Side-chain replacements in a nanobody against a Bacillaceae adenylyltransferase/cytidyltransferase family protein

The surface this nanobody covers is mostly helical, with a few loop residues, and mixes aromatic, aliphatic and charged side chains. It belongs to an adenylyltransferase/cytidyltransferase family protein from Bacillaceae. None of these binders was made or assayed, so structures and outcomes alike are computed predictions.

Target sequence: MNKIKTISQLKYIAEKEREKKHKIVLCHGCFDLLHIGHLRHLKAAKKFGDILIVTITKDEFVNKGKGRPAFTEKYRTEMLASLEIVDYVGINEWPSAVNSLYDIRPDYFVKGSDYRNRGEYTNPNIYKEEEVCANIGTIIKYTDELTSSSTKLINEYFTLQEI

Starting nanobody sequence: QLQLVESGGGLVQPGGSLRLSCEASGFTSGILSVGWYRQAPGKQRELVAFITSKGRTLYADSVKGRFTISRDNAKNTVYLQMNSLRPEDTAIYYCAAWAKRDGLYREYWGKGTPVTVSS

A model of the two together, with the target as the first chain:
């Protein structure tokens, strides 16, 4: 079964799952250099509902600095699709999750709290996402499961050696 | 026709103030969020300030405490009060409105208003 879907396909899937009275959870992010914090975050997110959909940031919209993303959007989706707890994966086609939120209309939009740092607060896309969620009745939840970031791991363990 | 028209730019001395206006017309569904952006010659456009339809605001670090964004929904107008202006604030200032059209949320841009801060 192919868990990798377009946003249009995810819209249709979400509609069918809602007809079954299933609760739909959406997570969105870069998910570059997948690590245990990502897995714990996704496991915590899945607990809010029955269907976990994950959308990833398209390569051209990743703003993580030089050499990032380390994996292309194709590879990042393939890695997430291999996780048992993830039911569907899609590539978000826009700079923010706004249009994906509008199309999927999840019951919960679940975010990790650690990725909001001072630089990210100047990004209006976060506020646009919050406004859409309020308009469509999606409940925003946060997890604190991310105890390390890909950037922190790169800086702590990878920059000294093989590179 | 969908239009965003910026006004209020001009030449001002360092330490001075300007108030920019962005008037939206032709948006039958109204506008949701509005941002002010600026672009100096040879530089990339950057966010200055952002305001949601319910008045929640966001500012760039370089302008916090000096600039204030506000909106008048009855007039479909968003304002940028710029105080304590510095030469590095010199740029063309653009407003961008976020609105729903044809089932999608889209961003619409004005043509810009120049601001020069110079003695």
């Amino acid at each position: 079964m192919n868990k990798i879907k377009t946003i249009s396909q995810l819209k249709y899937i979400a509609e069918k799952e809602r007809e079954k009275k299933h609760k739909i959870v959406l997570c969105h992010g870069c998910f570059d250099l997948l690590h245990i914090g990502h897995l714990r975050h996704l496991k915590a997110a899945k607990k809010f509902g029955d269907i976990l959909i994950v959308t990833i940031t398209k390569d051209e919209f990743v703003n993580k600095g030089k050499g990032r993303p380390a994996f292309t959007e194709k590879y990042r989706t393939e890695m997430l699709a291999s996780l048992e707890i993830v039911d569907y994966v899609g590539i978000n086609e826009w700079p923010s999750a706004v249009n994906s939120l509008y199309d999927i209309r999840p019951d919960y939009f679940v975010k990790g709290s650690d990725y909001r740092n001072r630089g990210e607060y100047t990004n209006p896309n976060i506020y646009k996402e919050e406004e859409v969620c309020a308009n469509i009745g999606t409940i925003i939840k946060y997890t604190d499961e991310l105890t390390s970031s890909s950037t922190k791991l790169i800086n702590e363990y990878f920059t000294l050696q093989e590179i | 026709q969908l239009q965003l028209v910026e006004s209020g730019g001009g030449l001002v001395q360092p330490g001075g103030s300007l108030r920019l206006s962005c008037e939206a017309s032709g948006f039958t569904s109204g506008i949701l969020s509005v941002g002010w952006y600026r672009q100096a010659p040879g530089k990339q456009r950057e966010l200055v300030a952002f305001i949601t339809s319910k008045g929640r605001t966001l500012y760039a670090d370089s302008v916090k405490g000096r600039f204030t964004i506000s909106r008048d929904n009855a007039k479909n107008t968003v304002y940028l009060q710029m105080n304590s202006l510095r030469p590095e604030d010199t740029a063309i200032y653009y407003c961008a409105a976020w609105a729903k059209r044809d089932g999608l949320y889209r961003e619409y841009w004005g043509k810009g208003t120049p601001v020069t801060v110079s003695s």

Numbering runs sequentially along each chain and follows no antibody scheme. Each round alters the working design, the best binder so far, and is compared with it.

Binder Leu58, in CDR2, rests against target Tyr121, Thr122, Pro124 and Tyr127. Does p.Leu58Ile give a better, worse or equivalent binder? Equivalent, by prediction, so leucine stays. The nanobody shifts, Ile58 holds no steady contact, and binder Leu104 leaves target Asn99. The contacts do not explain why these losses are tolerated.

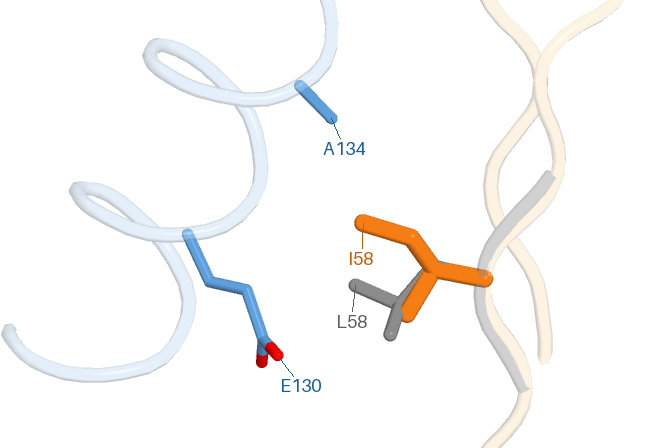
Here p.Leu58Ile is shown with the old binder laid onto the new pose, the old side chain gray, the new one orange, and target Glu130 and Ala134 blue. In every panel, a dashed line is a polar contact in that particular model; the discussion ignores those that don't recur across predictions.

Binder Ser53 hydrogen-bonds to target Glu131, Tyr59 grazes target Thr122, and Lys100 lies against and hydrogen-bonds to target Tyr102. How do p.Ser53Asp, p.Tyr59Phe and p.Lys100Thr together look for binding? Poor; predicted binding deteriorates, and none is kept. The variant has no reliable pose. Aspartate may repel Glu131, but this round cannot separate the three effects.

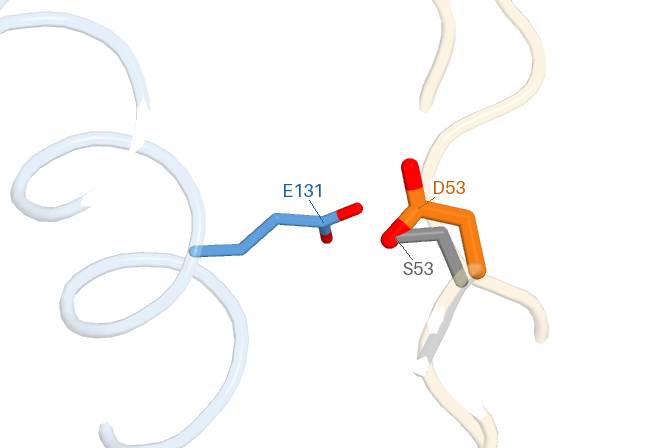
Binder p.Ser53Asp is shown with target Glu131.

The replacement p.Leu58Thr changes the leucine lying against target Tyr121, Thr122, Pro124 and Tyr127. Is it true that this variant and the working design bind about equally? False; the variant is predicted to bind worse and is set aside. Its placement is uncertain. Since isoleucine is tolerated and the smaller, polar threonine is not, the position probably prefers hydrophobic bulk.

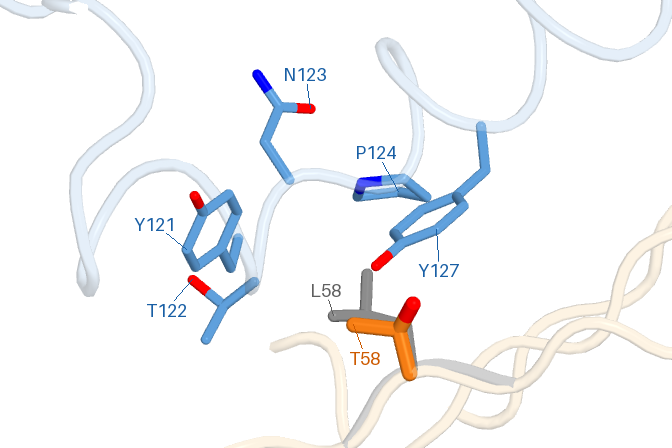
The p.Leu58Thr variant is laid onto the earlier pose, with target Tyr121, Thr122, Pro124 and Tyr127.

Binder Ser53 hydrogen-bonds to target Glu131, Lys54 only brushes that glutamate, and Lys100 meets target Tyr102 through packing and a hydrogen bond. Do p.Ser53Leu, p.Lys54Arg and p.Lys100Leu strengthen binding? Yes, predicted binding strengthens, and all three enter the working design. Leu53 keeps only a backbone hydrogen bond to Glu131, while Arg54 skims target Glu131, Ala134 and Asn135. Leu100 sits against Tyr102, and binder Leu104 gains target Trp94. Leucine may suit the tyrosine ring better than charged lysine does, though no single replacement can be credited.

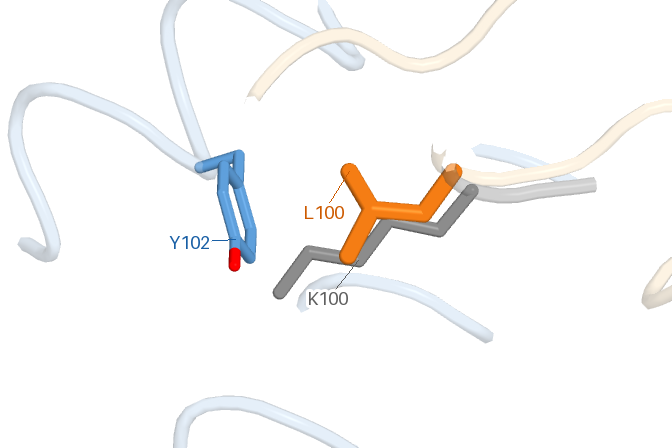
Binder p.Lys100Leu is shown with target Tyr102.

Binder Leu104, in CDR3, now leans on target Trp94 and Asn99. Is the p.Leu104Ser variant better, worse or equivalent? Its modelled binding is equivalent, and leucine is retained. Ser104 scarcely reaches Asn99, while binder Leu58 picks up target Pro124. The lost packing seems either to matter little or to be offset.

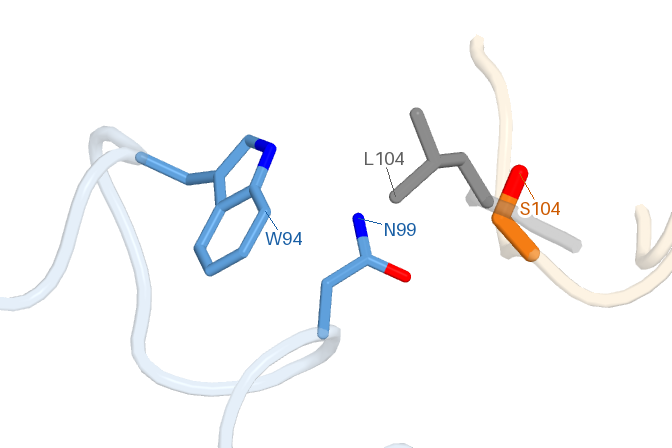
Binder p.Leu104Ser is shown with target Trp94 and Asn99.

Binder Arg56, in CDR2, lies along target Tyr127 and forms a salt bridge with target Glu130. How does p.Arg56Lys look for binding? Unremarkable, with predicted binding unchanged, so arginine stays. Lys56 keeps the tyrosine contact but loses the salt bridge, and binder Leu58 again gains target Pro124. That charge pair appears dispensable in this design.

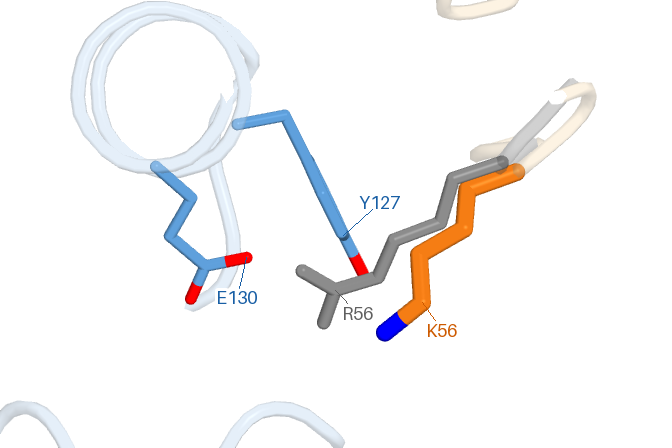
Binder p.Arg56Lys is shown with target Tyr127 and Glu130.

Binder Thr52, in CDR2, presses against target Glu131. Is it true that p.Thr52Asp leaves binding about the same? False; computed binding is far worse, and threonine remains. No dependable pose emerges. A likely cause is repulsion from setting one carboxylate directly against another.

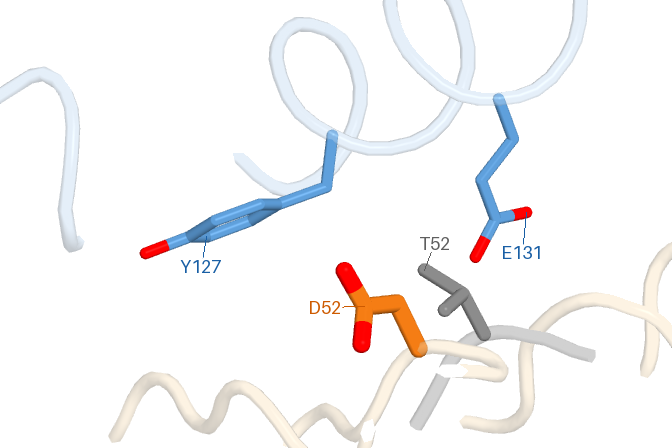
Binder p.Thr52Asp is shown with target Tyr127 and Glu131.

In the binder's CDR2, Phe50 covers target Pro124, Tyr127 and Lys128, Leu53 has a backbone hydrogen bond to target Glu131, and Arg56 engages target Tyr127 and Glu130. Do p.Phe50Trp, p.Leu53Ile and p.Arg56Tyr strengthen binding? No, it is predicted to become much weaker, and the set is dropped. The variant cannot be placed with confidence. Two bulky new rings may crowd Tyr127, but neither is tried alone.

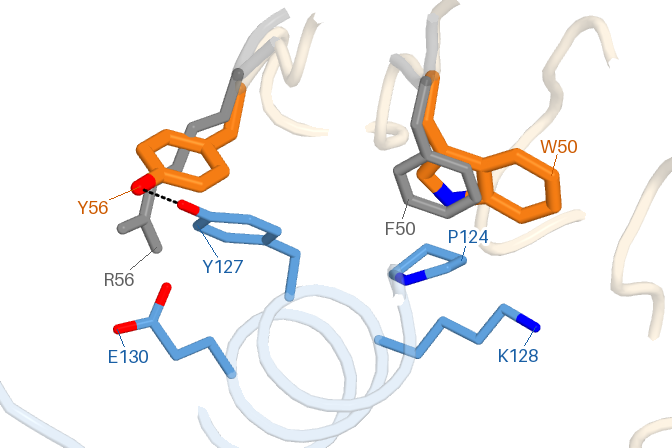
Binder p.Phe50Trp and p.Arg56Tyr are shown with target Pro124, Tyr127, Lys128 and Glu130.

The replacement p.Phe50Asp exchanges the ring over target Pro124, Tyr127 and Lys128 for a short acid. Is this binder better, worse or equivalent? Better, by prediction, and it becomes the working design. Asp50 retains packing only with Tyr127. Binder Leu32 settles onto target Glu131 and Val132, and Arg56 adds a backbone hydrogen bond to Tyr127. Meanwhile, binder Ser33 and Leu53 lose their hydrogen bonds to Glu131, and binder Tyr105 leaves Val132. The smaller side chain may let the loops reseat, and its negative charge plausibly suits nearby Lys128.

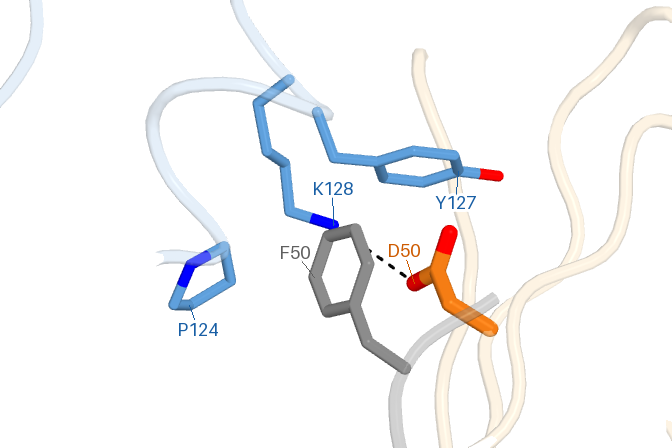
Binder p.Phe50Asp is shown with target Pro124, Tyr127 and Lys128.

Binder Leu100, in CDR3, rests on target Tyr102. How does p.Leu100Gln look for binding? Very poor; modelled binding deteriorates sharply, so leucine stays. Gln100 still lies against Tyr102 and even adds a hydrogen bond, so the contacts alone do not explain the drop. Perhaps that bond fails to repay the cost of stripping water from the amide.

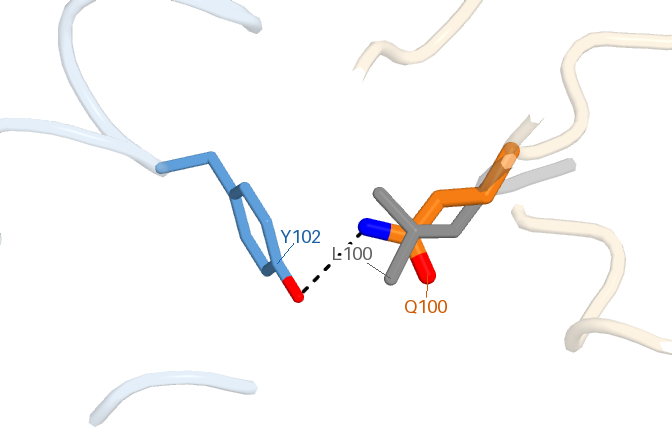
Binder p.Leu100Gln is shown with target Tyr102.

Binder Leu32, in CDR1, nestles against target Glu131 and Val132. Is it true that the p.Leu32Tyr variant binds about as well as the working design? False; it is expected to bind far worse and is discarded. No trustworthy pose results, possibly because the long, rigid ring cannot fit the space leucine fills.

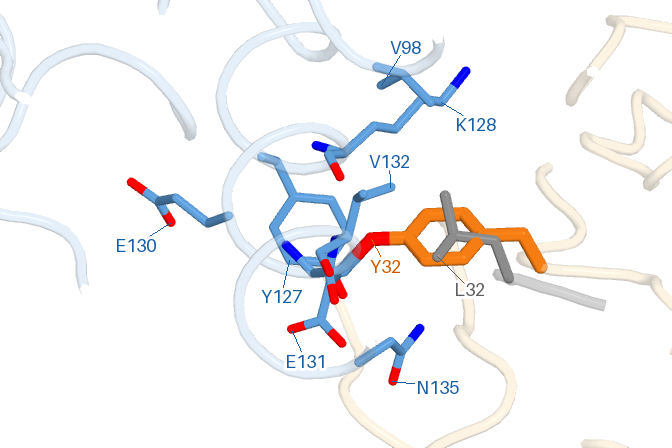
Binder p.Leu32Tyr is shown with target residues including Lys128, Glu131 and Val132.

Binder Leu53, in CDR2, now has no lasting contact with the target. Does p.Leu53Ser strengthen binding? Yes, predicted binding strengthens, and the starting serine returns to the working design. Ser53 hydrogen-bonds to target Glu131, while binder Arg54 and Thr57 gain backbone hydrogen bonds to target Glu131 and Tyr127, respectively. A small hydroxyl probably suits this carboxylate, and leucine may have been a passenger in the earlier triple replacement.

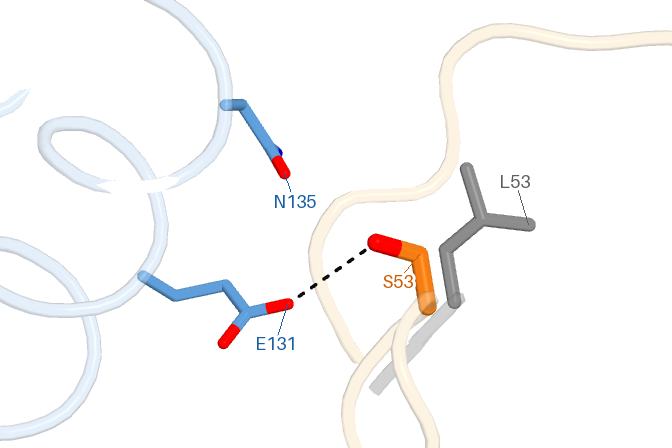
Binder p.Leu53Ser is shown with target Glu131 and Asn135.

Binder Leu32 touches target Lys128, Glu131 and Val132. Arg56 holds target Tyr127 and pairs with target Glu130 and Glu131, while Tyr105 covers target Val98 and Tyr102 and makes a backbone hydrogen bond to target Asn99. Do p.Leu32Arg, p.Arg56Lys and p.Tyr105Trp give a better, worse or equivalent binder? A far worse one, by prediction, and none is adopted. The pose is unresolved. Arginine near Lys128 or an oversized tryptophan could be responsible, and lysine at 56, though tolerated earlier, cannot be cleared in this altered interface.

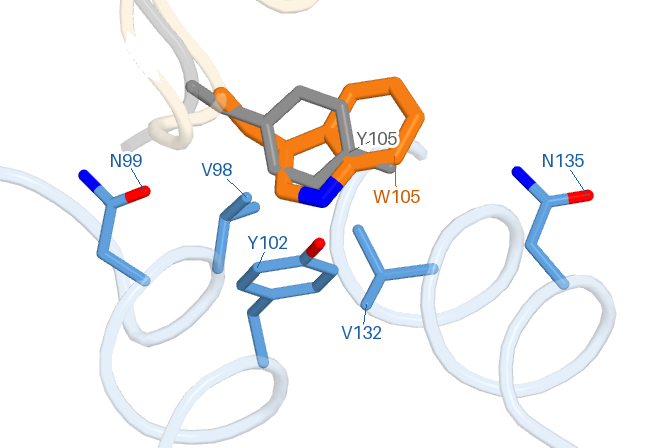
Binder p.Tyr105Trp is shown with target Val98, Asn99, Tyr102, Val132 and Asn135.

Binder Asp50 now forms a salt bridge with target Lys128, Leu58 lies on target Tyr121 and Tyr127, and Arg106 has no steady target partner. How do p.Asp50Phe, p.Leu58Ile and p.Arg106Glu look for binding? Very poor; computed binding falls steeply, and the working design stands. Phe50 meets target Pro124 and Lys128, Ile58 keeps only Tyr127, and Glu106 remains unengaged. Binder Glu107 pairs with Lys128, while binder Thr57 loses its backbone bond to Tyr127. Losing Asp50 probably contributes, given its earlier benefit alone.

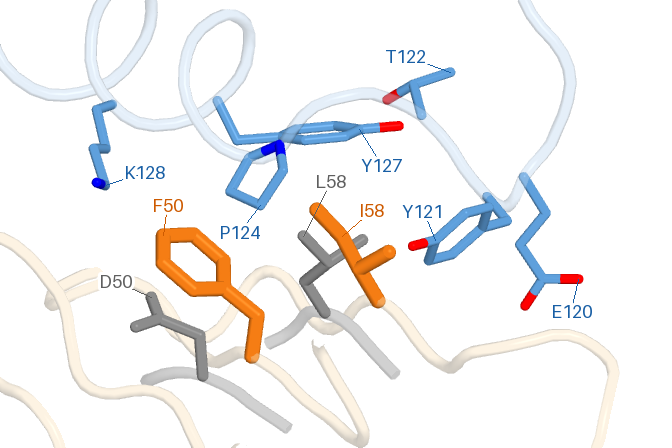
Binder p.Leu58Ile and p.Asp50Phe are shown with target residues including Tyr121, Pro124, Tyr127 and Lys128.

Binder Leu32 abuts target Lys128, Glu131 and Val132, Arg56 engages target Tyr127, Glu130 and Glu131, and Leu58 spans target Tyr121 and Tyr127. Is it true that p.Leu32Ala, p.Arg56Leu and p.Leu58Asp together leave binding about equal? False; predicted binding is far worse, and all are rejected. No credible pose is obtained. Removing two hydrophobic contacts along with the arginine's charge could explain this, though the individual shares are unknown.

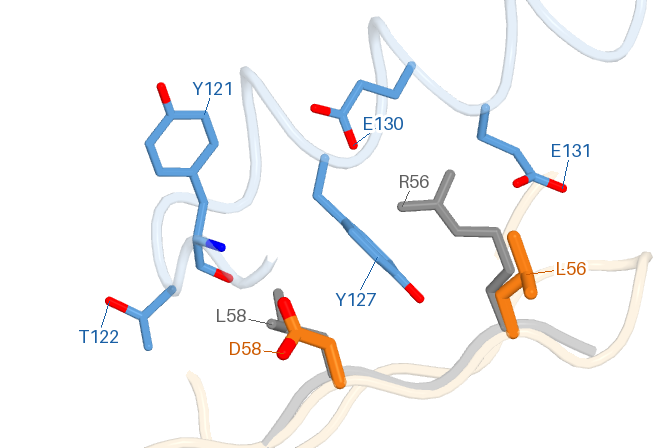
The variant bearing p.Arg56Leu and p.Leu58Asp is laid onto the earlier pose, with target Tyr121, Thr122, Tyr127, Glu130 and Glu131.

The best design overall carries p.Phe50Asp, p.Lys54Arg and p.Lys100Leu. It is predicted to bind far better than the start, and its modelled interface is moderately confident.

Final nanobody sequence: QLQLVESGGGLVQPGGSLRLSCEASGFTSGILSVGWYRQAPGKQRELVADITSRGRTLYADSVKGRFTISRDNAKNTVYLQMNSLRPEDTAIYYCAAWALRDGLYREYWGKGTPVTVSS

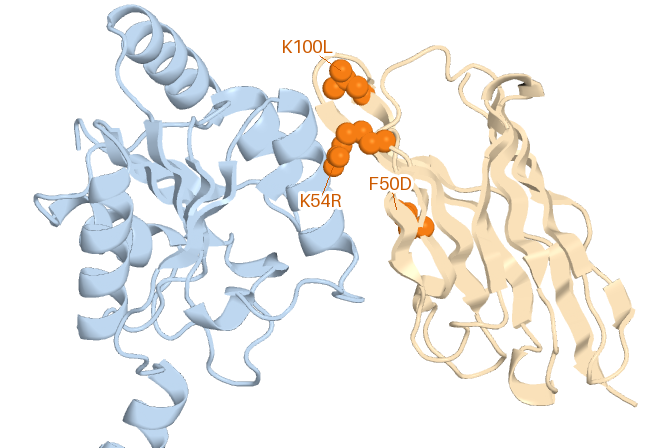
The whole final complex shows the target in pale blue, the binder in pale orange, and side chains that differ from the start as orange spheres.

Against this target, the predictions favor a CDR2 that complements a charged helix. Binder Asp50 pairs with target Lys128, the small hydroxyl residues Thr52 and Ser53 hydrogen-bond to target Glu131, and binder Arg54 and Arg56 lie by the target's glutamates. Around them, the predictions favor hydrophobic side chains: Leu32 against target Val132, Leu58 against target Tyr121 and Tyr127, and Leu100 with Tyr105 against target Tyr102. Binder position 104 appears more forgiving. Single replacements argue against an acid at 52, a large ring at 32, and polar substitutes for leucine at 58 or 100. An acid at 53 and tryptophan at 50 or 105 are also suspect, but only on evidence from combined replacements.